The target was the transcriptional repressor MprA from Eubacteriales: MNHRIKSEIQSYYEFWFGLNEIYERWAKAHGITSNTLFVIHTINEYPDRCTPSVLCKCLLLSKQTVNSILNRLERDGYIQRSEAQEDKRSRFITFTPEGKSFAKNILDALYRYEEEALSRLSDAQRSAMLETSHGYLQEMRRAFPGSISRSNRSANQ

The starting binder was an antibody Fv: VH: QVQLKESGPGLVAPSQSLSITCTVSGFSLRPSILHWVRQPPGKGLEWLGIISMFGLTNYDSALMSRLSISKDNSKSQVFLKMNSLQSTDTAMYYCASDDSSNFDYIGYWGQGTLVTVSA VL: DVLMTQTPLSLPVSLGDQASISCRSSQILSDKYDPDDLEWYLQKPGQSPKLLIYKVSNRASGVPDRFSGSGSGTDFTLKISGVEAEDLGVYYCFQDYESPFTFGGGTQLEIK

Folding the sequences together gives this model.
């Protein structure tokens, strides 16, 4: 094994886990999970266009996970959704006034921290970080075409 | 005017890799959800995979070990890569999207590009 | 994965007949918050697929009234009242309820 590459892989894992922990701690500080944080982000970015199916497609979460999150947000008074059969145009997930305030408080503060962190990097560092990160993602996808595979059920393997 | 256009290699030898580019115009790629679908000659449609507006991907279970979908929002391009080609991968390959206005269904299809895997 | 089974595989008709195409899923395609996530597509010879019906029963823009979709749970039907020559081709059902998304095997509508 190449010891330099092994060390670099470990350093990448430290970065990856460290960054994810920051987002998870931010979500936890507001009484939610990071999956819920990203659901809130998606509803905020695409108002009047989010259904549970759309949230599943956007975030690649299961229907069970999305519905659990939406039930909690609805119970807490942050979202509302149409009654299914009376107005099909109103079936989208929308924030209540309290939900809009909650989402704004969480998302605006998070953006300010992200903006502050990125602004401490030079233009060259930000460009290199984005270019190299996407390049590495492309090379990982090349090395692992698709996700880690599971046995095909129809082949009973 | 919304348009998706696939560009691929046409003829490819077995065991090699396939790369197809879908070029999108008339709408913004970044907020869109893109699908890849193929159709072997004389056979039905087969869903291959999806890439979300956040760059998250999922694939057909049988093909996931050989498929990779990526995109370049700045070039309005989506890419399909498939490794270890076999003759059974001969098909018409389509890219297909919803648009940023309605995510509920596939509304737009490319014309398709035929890829033939032949010794 | 959700298996989608279409019947019949081939459906010969005379012009003006009613046609009925069945699609059955291996699991329920709906829940409390999302009604059935099932679409119907038509592929005419030499063309790309085109959306006909979304969410079981909603006609896409420009689709004639002779097309109607129905069903729930695991059993879905596409009906064509008064088949016209332009309706000939292969019909596919598609579920986008749970990834991986899947097409039915197709039903070829053809003249007797």
């Amino acid at each position: 094994m190449n010891h330099r590459i092994k060390s670099e892989i470990q350093s990448y894992y430290e970065f990856w886990f460290g960054l994810n922990e920051i987002y998870e701690r931010w979500a936890k500080a507001h009484g939610i999970t990071s999956n819920t944080l990203f659901v809130i982000h998606t509803i905020n970015e695409y108002p009047d266009r989010c259904t549970p199916s759309v949230l599943c497609k956007c975030l690649l979460l299961s229907k069970q996970t999305v519905n659990s999150i939406l039930n909690r947000l609805e119970r807490d008074g942050y979202i509302q959704r149409s009654e299914a059969q009376e107005d099909k145009r109103s079936r989208f997930i929308t924030f209540t006034p309290e939900g809009k305030s909650f989402a704004k408080n969480i998302l605006d503060a998070l953006y300010r921290y992200e903006e502050e962190a990125l602004s401490r990097l030079s233009d060259a560092q930000r460009s290199a970080m984005l270019e190299t990160s996407h390049g590495y993602l492309q090379e990982m996808r090349r090395a692992f075409p698709g996700s880690i595979s599971r046995s095909n059920r129809s082949a009973n393997q | 005017q919304v348009q998706l256009k696939e560009s691929g290699p046409g003829l490819v030898a077995p065991s090699q890799s396939l790369s197809i580019t879908c070029t999108v115009s008339g709408f913004s790629l970044r907020p869109s959800i893109l699908h890849w679908v193929r159709q072997p000659p004389g056979k039905g449609l087969e869903w291959l995979g999806i890439i979300s507006m956040f760059g998250l991907t999922n694939y057909d279970s049988a093909l996931m070990s050989r498929l990779s979908i990526s995109k370049d929002n700045s070039k309005s391009q989506v890419f399909l890569k498939m490794n270890s080609l076999q003759s059974t991968d001969t098909a018409m390959y389509y890219c297909a999207s919803d648009d940023s206005s309605n995510f509920d269904y596939i509304g737009y299809w490319g014309q398709g590009t035929l890829v033939t895997v032949s010794a | 994965d959700v298996l989608m089974t279409q019947t019949p595989l081939s459906l010969p008709v005379s012009l003006g007949d009613q046609a009925s195409i069945s699609c059955r899923s291996s699991q329920i395609l709906s829940d409390k918050y999302d009604p059935d996530d099932l679409e119907w597509y038509l592929q005419k010879p030499g063309q790309s697929p085109k959306l006909l019906i979304y969410k079981v029963s909603n006609r896409a823009s420009g689709v004639p009234d002779r097309f109607s979709g129905s069903g729930s749970g695991t059993d879905f039907t596409l009906k064509i009242s008064g088949v016209e020559a332009e309706d000939l081709g292969v019909y596919y059902c598609f579920q986008d309820y749970e990834s991986p998304f899947t097409f039915g095997g197709g039903t070829q509508l053809e003249i007797k």

HC and LC mark residues of the binder's heavy and light chains, numbered sequentially along each chain rather than by an antibody scheme. Residues without a prefix belong to the target. All structures and binding effects described here came from computer prediction, with no laboratory measurement behind them.

The site was largely helical. In the starting model, HC CDR-H2 covered a patch formed by H41, T42, Y46, C58, L59 and L60. Beside it, K57 was surrounded by hydrophobic side chains from both antibody chains and paired with LC D96. CDR-H3 reached R49 and V54, while CDR-L1 met a more polar stretch that included S53, K63 and N67. Each step mutated the best design so far, called the parent.

## Step 1: HC D104Y

When HC D104Y was introduced into the parent, predicted binding declined. The aspartate, in CDR-H3, had only grazed T51, V54 and K57. The tyrosine lay against R49, while neighbouring HC F103 lost its backbone hydrogen bond to K57. Trading a negative charge for a bulky ring may have suited this basic neighbourhood poorly, and the mutation was dropped.

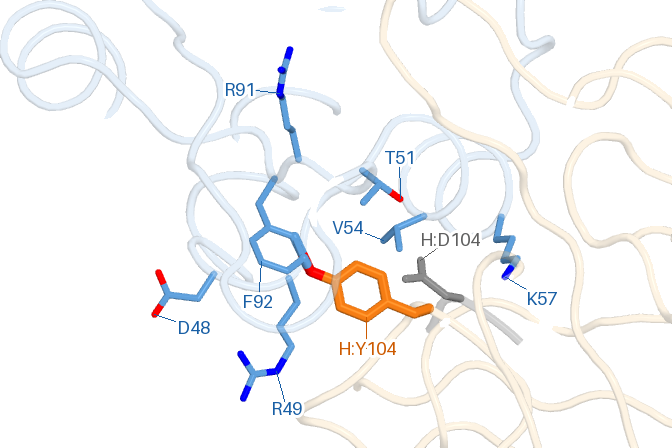
HC D104Y with target R49, T51, V54 and K57, showing the old side chain in gray, the new one in orange and the target's residues in blue. Each close-up shows one of several predicted models, with close polar atoms joined by dashes; the description keeps to bonds found in a majority of the models.

## Step 2: HC I33W + HC L56M

From what the model said, HC I33W + HC L56M likely diminished binding greatly. In the parent, HC I33 of CDR-H1 rested against K57, and HC L56 of CDR-H2 against L59 and L60. The variant could not be placed reliably on the target, so its contacts were unknown. Tryptophan may have been too large for the space beside K57, but the two mutations were not tested separately. Neither was kept.

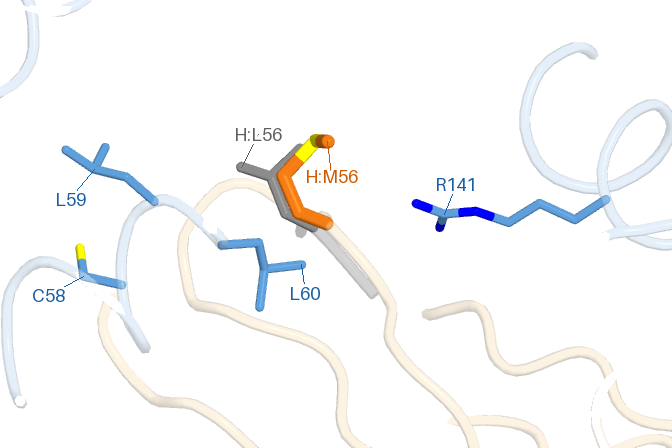
HC L56M with target C58, L59, L60 and R141.

## Step 3: HC P31N

All told, the HC P31N variant was predicted to bind more strongly. The CDR-H1 proline had touched Y46 but had no polar side chain to offer it. Asparagine preserved the contact and added a hydrogen bond to that tyrosine, which plausibly contributed to the gain. This variant became the parent.

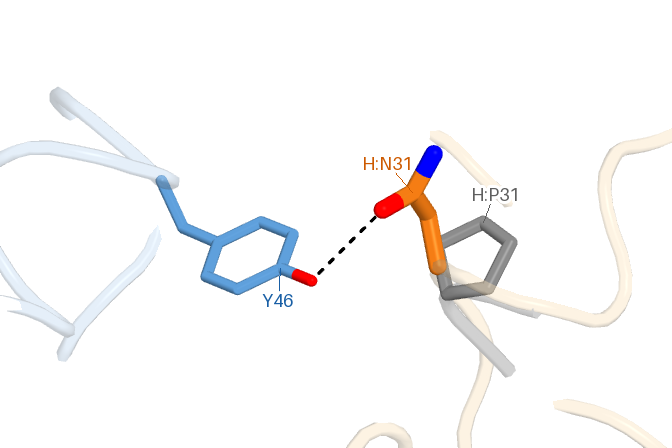
HC P31N beside target Y46.

## Step 4: HC S101D

With HC S101D, computed affinity for the target increased. The CDR-H3 serine had been at the fringe of R49, and the aspartate made only glancing contact with D48 and R49. Elsewhere, HC D98 formed a salt bridge with K57, while LC D96 fitted less closely against that lysine. Extra negative charge near a basic surface may have helped, though the new residue's own contacts did not explain the improvement. The mutation was carried forward.

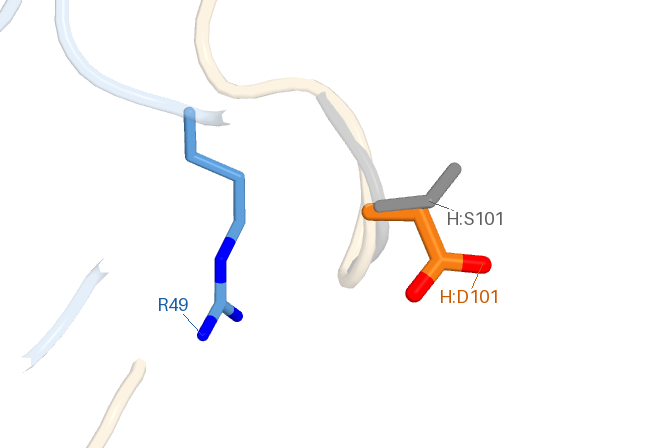
HC S101D near target R49.

## Step 5: HC N58G + HC D104E

The binder bearing HC N58G + HC D104E was expected to hold the target better than the parent did. Glycine gave up most of the contact that the CDR-H2 asparagine had made with L60. In CDR-H3, where aspartate had skimmed T51, V54 and S90, the longer glutamate reached R91 and F92 and formed a salt bridge with the arginine.

Keeping the charge while extending its reach was a reasonable explanation, but the glycine's share of the gain was unknown. Both mutations joined the parent.

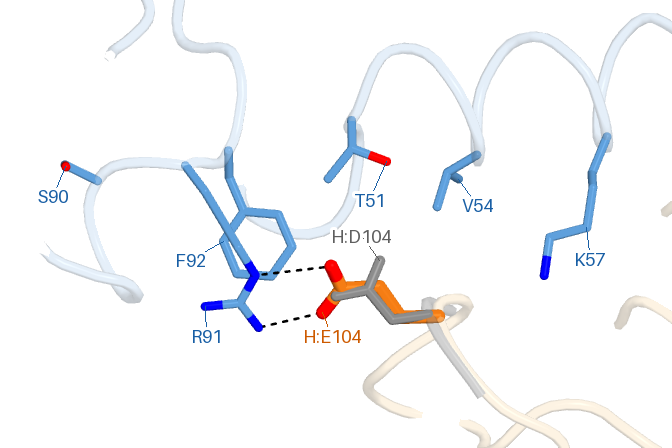
HC D104E with target T51, V54, S90, R91 and F92.

## Step 6: HC F54I

HC F54I was flagged as probably far looser in binding than the parent. The CDR-H2 phenylalanine had spanned H41, T42, C58 and L59. Isoleucine retained only C58, the binder shifted on the target, and HC E104 lost its bridge to R91. Hydrophobicity alone was evidently insufficient: a short, branched side chain seemed unable to fill the space occupied by a flat ring. Phenylalanine stayed.

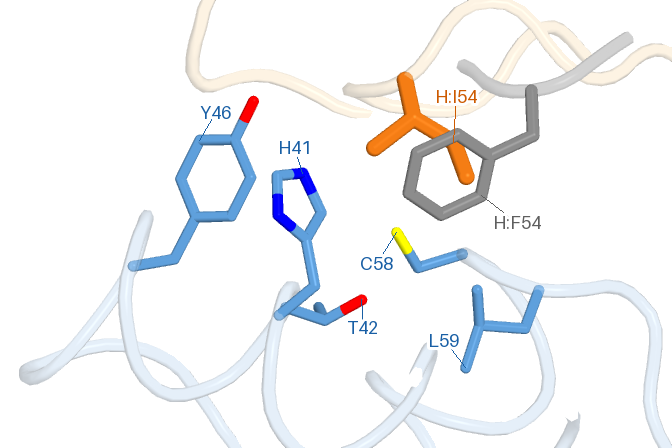
HC F54I with target H41, T42, Y46, C58 and L59.

## Step 7: HC N31H

When HC N31H was introduced, modelled binding held steady. Like asparagine, histidine both lay against Y46 and hydrogen-bonded to it. Their equivalence suggested that this position rewarded a hydrogen-bonding partner for the tyrosine, whether amide or imidazole. The parent kept its asparagine.

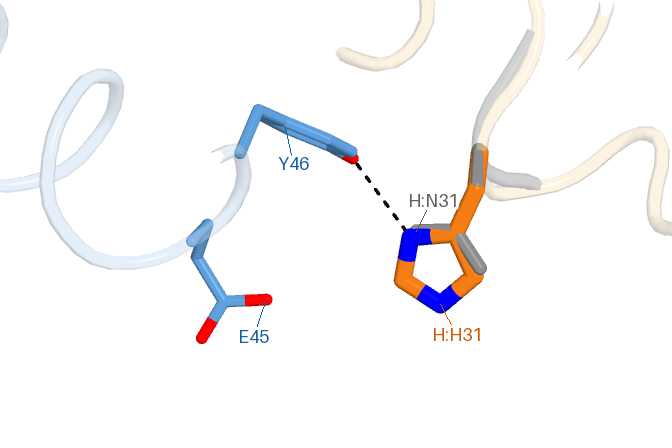
HC N31H with target E45 and Y46.

## Step 8: HC D98H

According to the model, HC D98H likely had no appreciable effect on binding. Histidine replaced the CDR-H3 aspartate's salt bridge to K57 with simple packing. HC F103 lost its backbone hydrogen bond to K57, while LC D96 gained one, and LC D37 paired with K63. These rearrangements may have compensated, and the HC D98 bridge appeared dispensable. The mutation was not adopted.

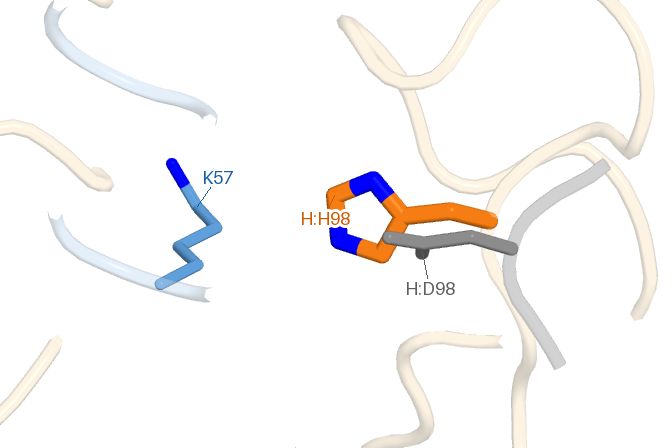
HC D98H beside target K57.

## Step 9: HC S100K

Overall, the HC S100K variant bound no differently in the prediction. This CDR-H3 residue hydrogen-bonded to R49 through its backbone, which lysine did just as serine had. The added positive charge apparently lay too far from the target to matter. The parent was unchanged.

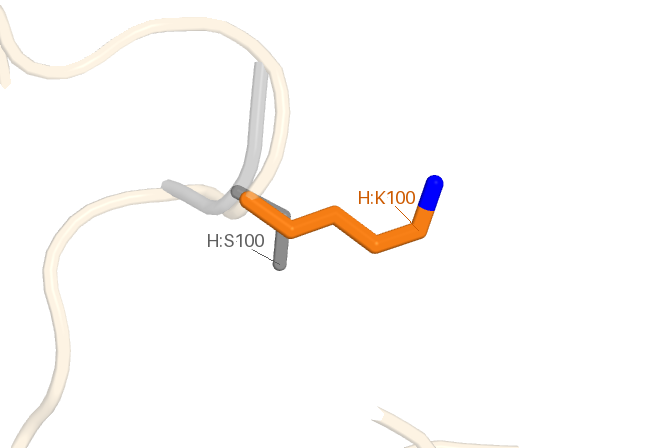
HC S100K, with no target residue close enough to be drawn.

## Step 10: HC F54Y + LC P35L

With HC F54Y + LC P35L, predicted affinity stayed about where it was. Tyrosine kept the ring against H41, C58 and L59 and added hydrogen bonds to H41 and T42. In CDR-L1, proline had touched A84, whereas leucine met R91. HC E104 lost its bridge to that arginine and hydrogen-bonded to S90 instead. This step alone could not distinguish two neutral mutations from two that cancelled, and neither was kept.

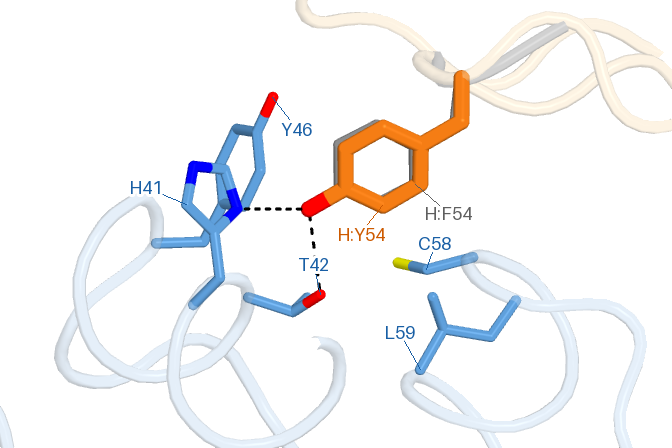
HC F54Y with target H41, T42, Y46, C58 and L59.

## Step 11: LC D37E

The binder bearing LC D37E was computed to hold the target about as well as the parent. Both acids hydrogen-bonded to S53, so the extra methylene appeared to be accommodated without benefit. Nearby in CDR-L1, LC D31 exchanged its hydrogen bond to N67 for a salt bridge with K63. Aspartate was retained.

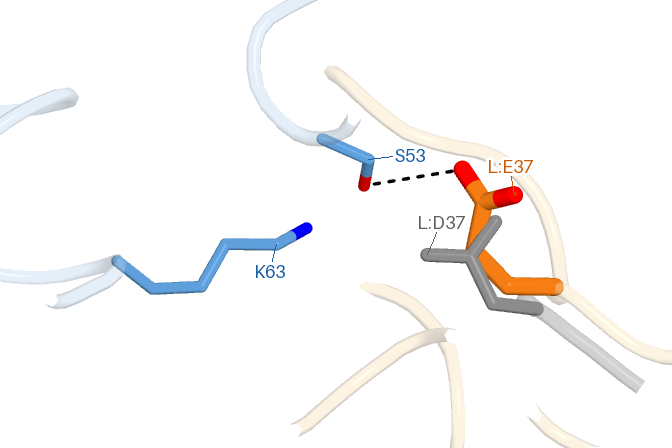
LC D37E with target S53 and K63.

## Step 12: HC F54Y

HC F54Y on its own was flagged as probably indistinguishable from the parent in binding. The ring again covered H41, C58 and L59, with new hydrogen bonds to H41 and T42. Those bonds may only have repaid the cost of taking the hydroxyl out of water. Set beside the isoleucine result, this pointed to the aromatic ring as the important feature. It also implied that LC P35L had done little in step 10. The parent stood.

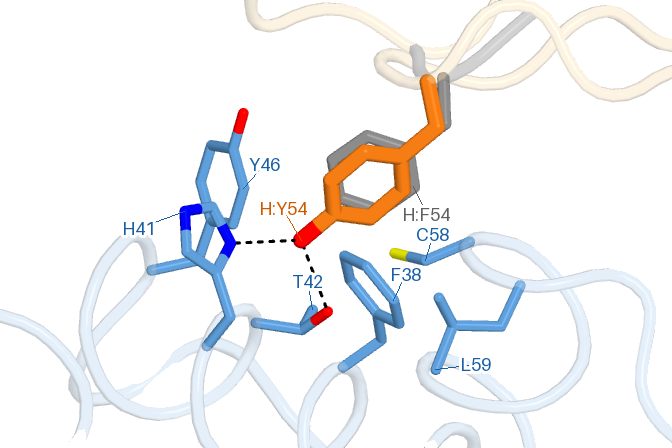
HC F54Y with target F38, H41, T42, Y46, C58 and L59.

## Step 13: HC S100E

When HC S100E was introduced, predicted binding remained level. Glutamate kept the backbone hydrogen bond to R49 and formed no salt bridge with it. Serine, lysine and glutamate had now performed alike, as would be expected of a position that bound through its main chain. Serine remained.

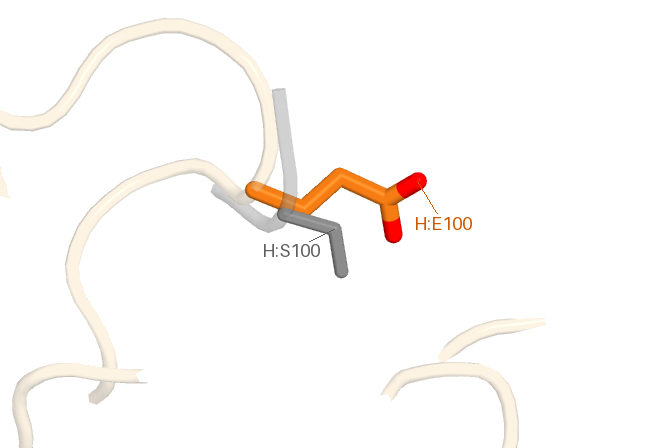
HC S100E, with no target residue near enough to be shown.

## Step 14: LC K32F + LC F101W

By the model's account, LC K32F + LC F101W likely left binding much the same. The CDR-L1 lysine had made a salt bridge with E83 and a backbone hydrogen bond with A84. Phenylalanine lost both and merely brushed R81. In CDR-L3, tryptophan preserved the old ring's contact with K57 and extended to L60, while HC E104 again left R91 for S90. A gain at one position could have masked a loss at the other. The pair was set aside.

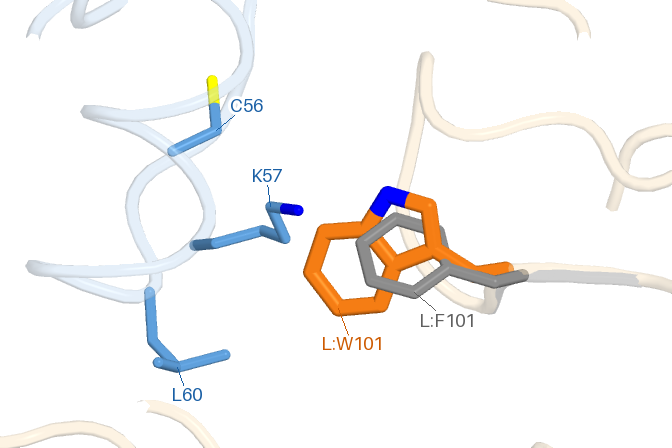
LC F101W with target C56, K57 and L60.

## Step 15: LC Y54L

On balance, the LC Y54L variant was expected to bind no differently. This framework tyrosine had only skirted R91, and leucine made no lasting contact with the target. HC E104 once more lost its bridge to R91, while LC D36 gained one with K88. This basic edge of the site seemed to allow several comparable pairings. The mutation was not carried forward.

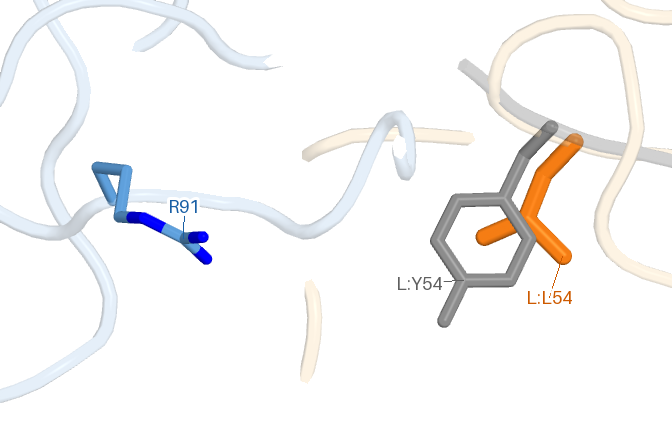
LC Y54L near target R91.

## Step 16: HC I50Y

With HC I50Y, modelled affinity decreased. Tyrosine touched K57 as the CDR-H2 isoleucine had, but the binder moved on the target. HC S52 switched its hydrogen bond from the backbone of C58 to that of K57, and the lysine lost both its bridge with HC D98 and its hydrogen bond with the HC F103 backbone. The larger ring probably crowded an already snug enclosure. Isoleucine was kept.

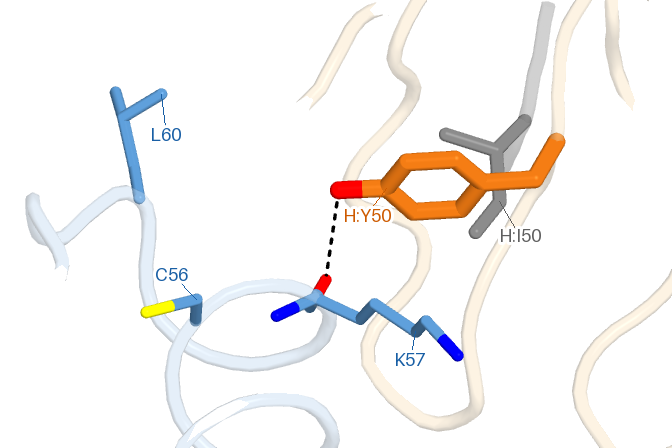
HC I50Y with target C56, K57 and L60.

## Step 17: HC G58S + LC Y33N

The binder bearing HC G58S + LC Y33N was predicted to hold the target less well than the parent. Serine restored the contact with L60 that glycine had largely given up. In CDR-L1, tyrosine had stretched across R81, S82 and E83, but asparagine reached only R81. LC K32 also lost its packing against E83, and HC E104 its bridge to R91. Removing the broad ring was a plausible cause, although a cost from serine could not be excluded. Neither mutation was kept.

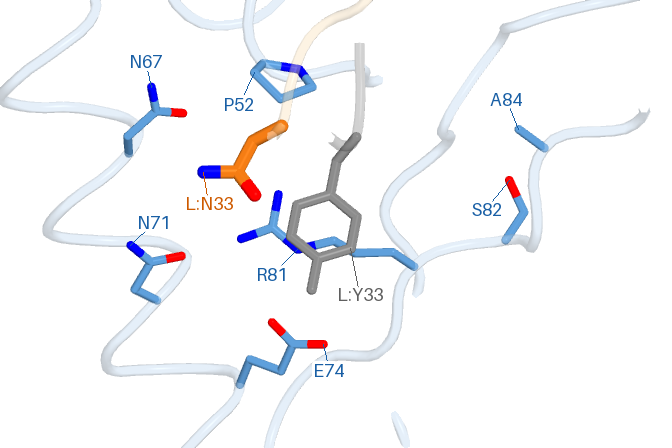
LC Y33N with target P52, N67, N71, E74, R81, S82 and A84.

## The resulting design

The best design was the parent established in step 5, carrying HC P31N + HC N58G + HC S101D + HC D104E: VH: QVQLKESGPGLVAPSQSLSITCTVSGFSLRNSILHWVRQPPGKGLEWLGIISMFGLTGYDSALMSRLSISKDNSKSQVFLKMNSLQSTDTAMYYCASDDSDNFEYIGYWGQGTLVTVSA VL: DVLMTQTPLSLPVSLGDQASISCRSSQILSDKYDPDDLEWYLQKPGQSPKLLIYKVSNRASGVPDRFSGSGSGTDFTLKISGVEAEDLGVYYCFQDYESPFTFGGGTQLEIK

It was predicted to bind far better than the starting antibody, and its interface was modelled with confidence.

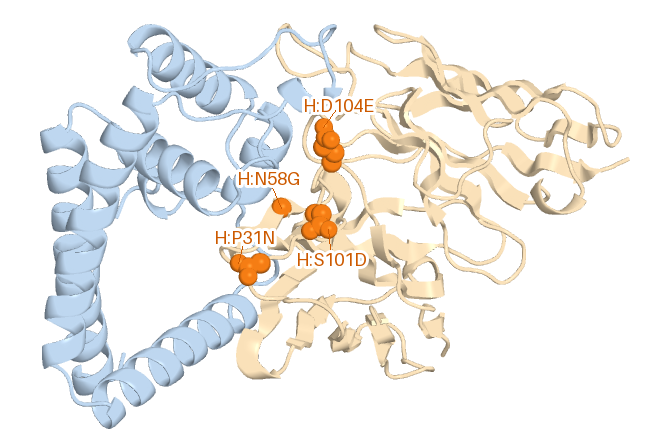
The whole final complex, with the target in pale blue, the binder in pale orange and the side chains that differ from the start as orange spheres.

## What the target wanted

The predictions favored an aromatic ring at HC 54, over H41, T42, C58 and L59. Phenylalanine and tyrosine served equally, whereas isoleucine was very costly. Around K57, they favored the existing hydrophobic enclosure, including the compact HC I33 and HC I50. Enlargements to avoid were tyrosine at HC 50 and the combination HC I33W + HC L56M.

Toward the edges, they favored a hydrogen-bonding partner for Y46 at HC 31, either asparagine or histidine, and acidic residues in CDR-H3. Aspartate helped at HC 101, and glutamate at HC 104 helped in company with glycine at HC 58, while tyrosine at HC 104 was unfavorable. Keeping LC Y33 against R81 to E83 also looked prudent, though that evidence came from a paired mutation.

Either acid served S53 at LC 37, and the side chains tried at HC 100 and LC 54 made little difference. Individual salt bridges, including those from HC D98 to K57 and HC E104 to R91, could be lost without a net predicted penalty when other contacts formed. The predictions therefore gave priority to preserving the fit around K57 and C58, with more freedom in the polar contacts around it.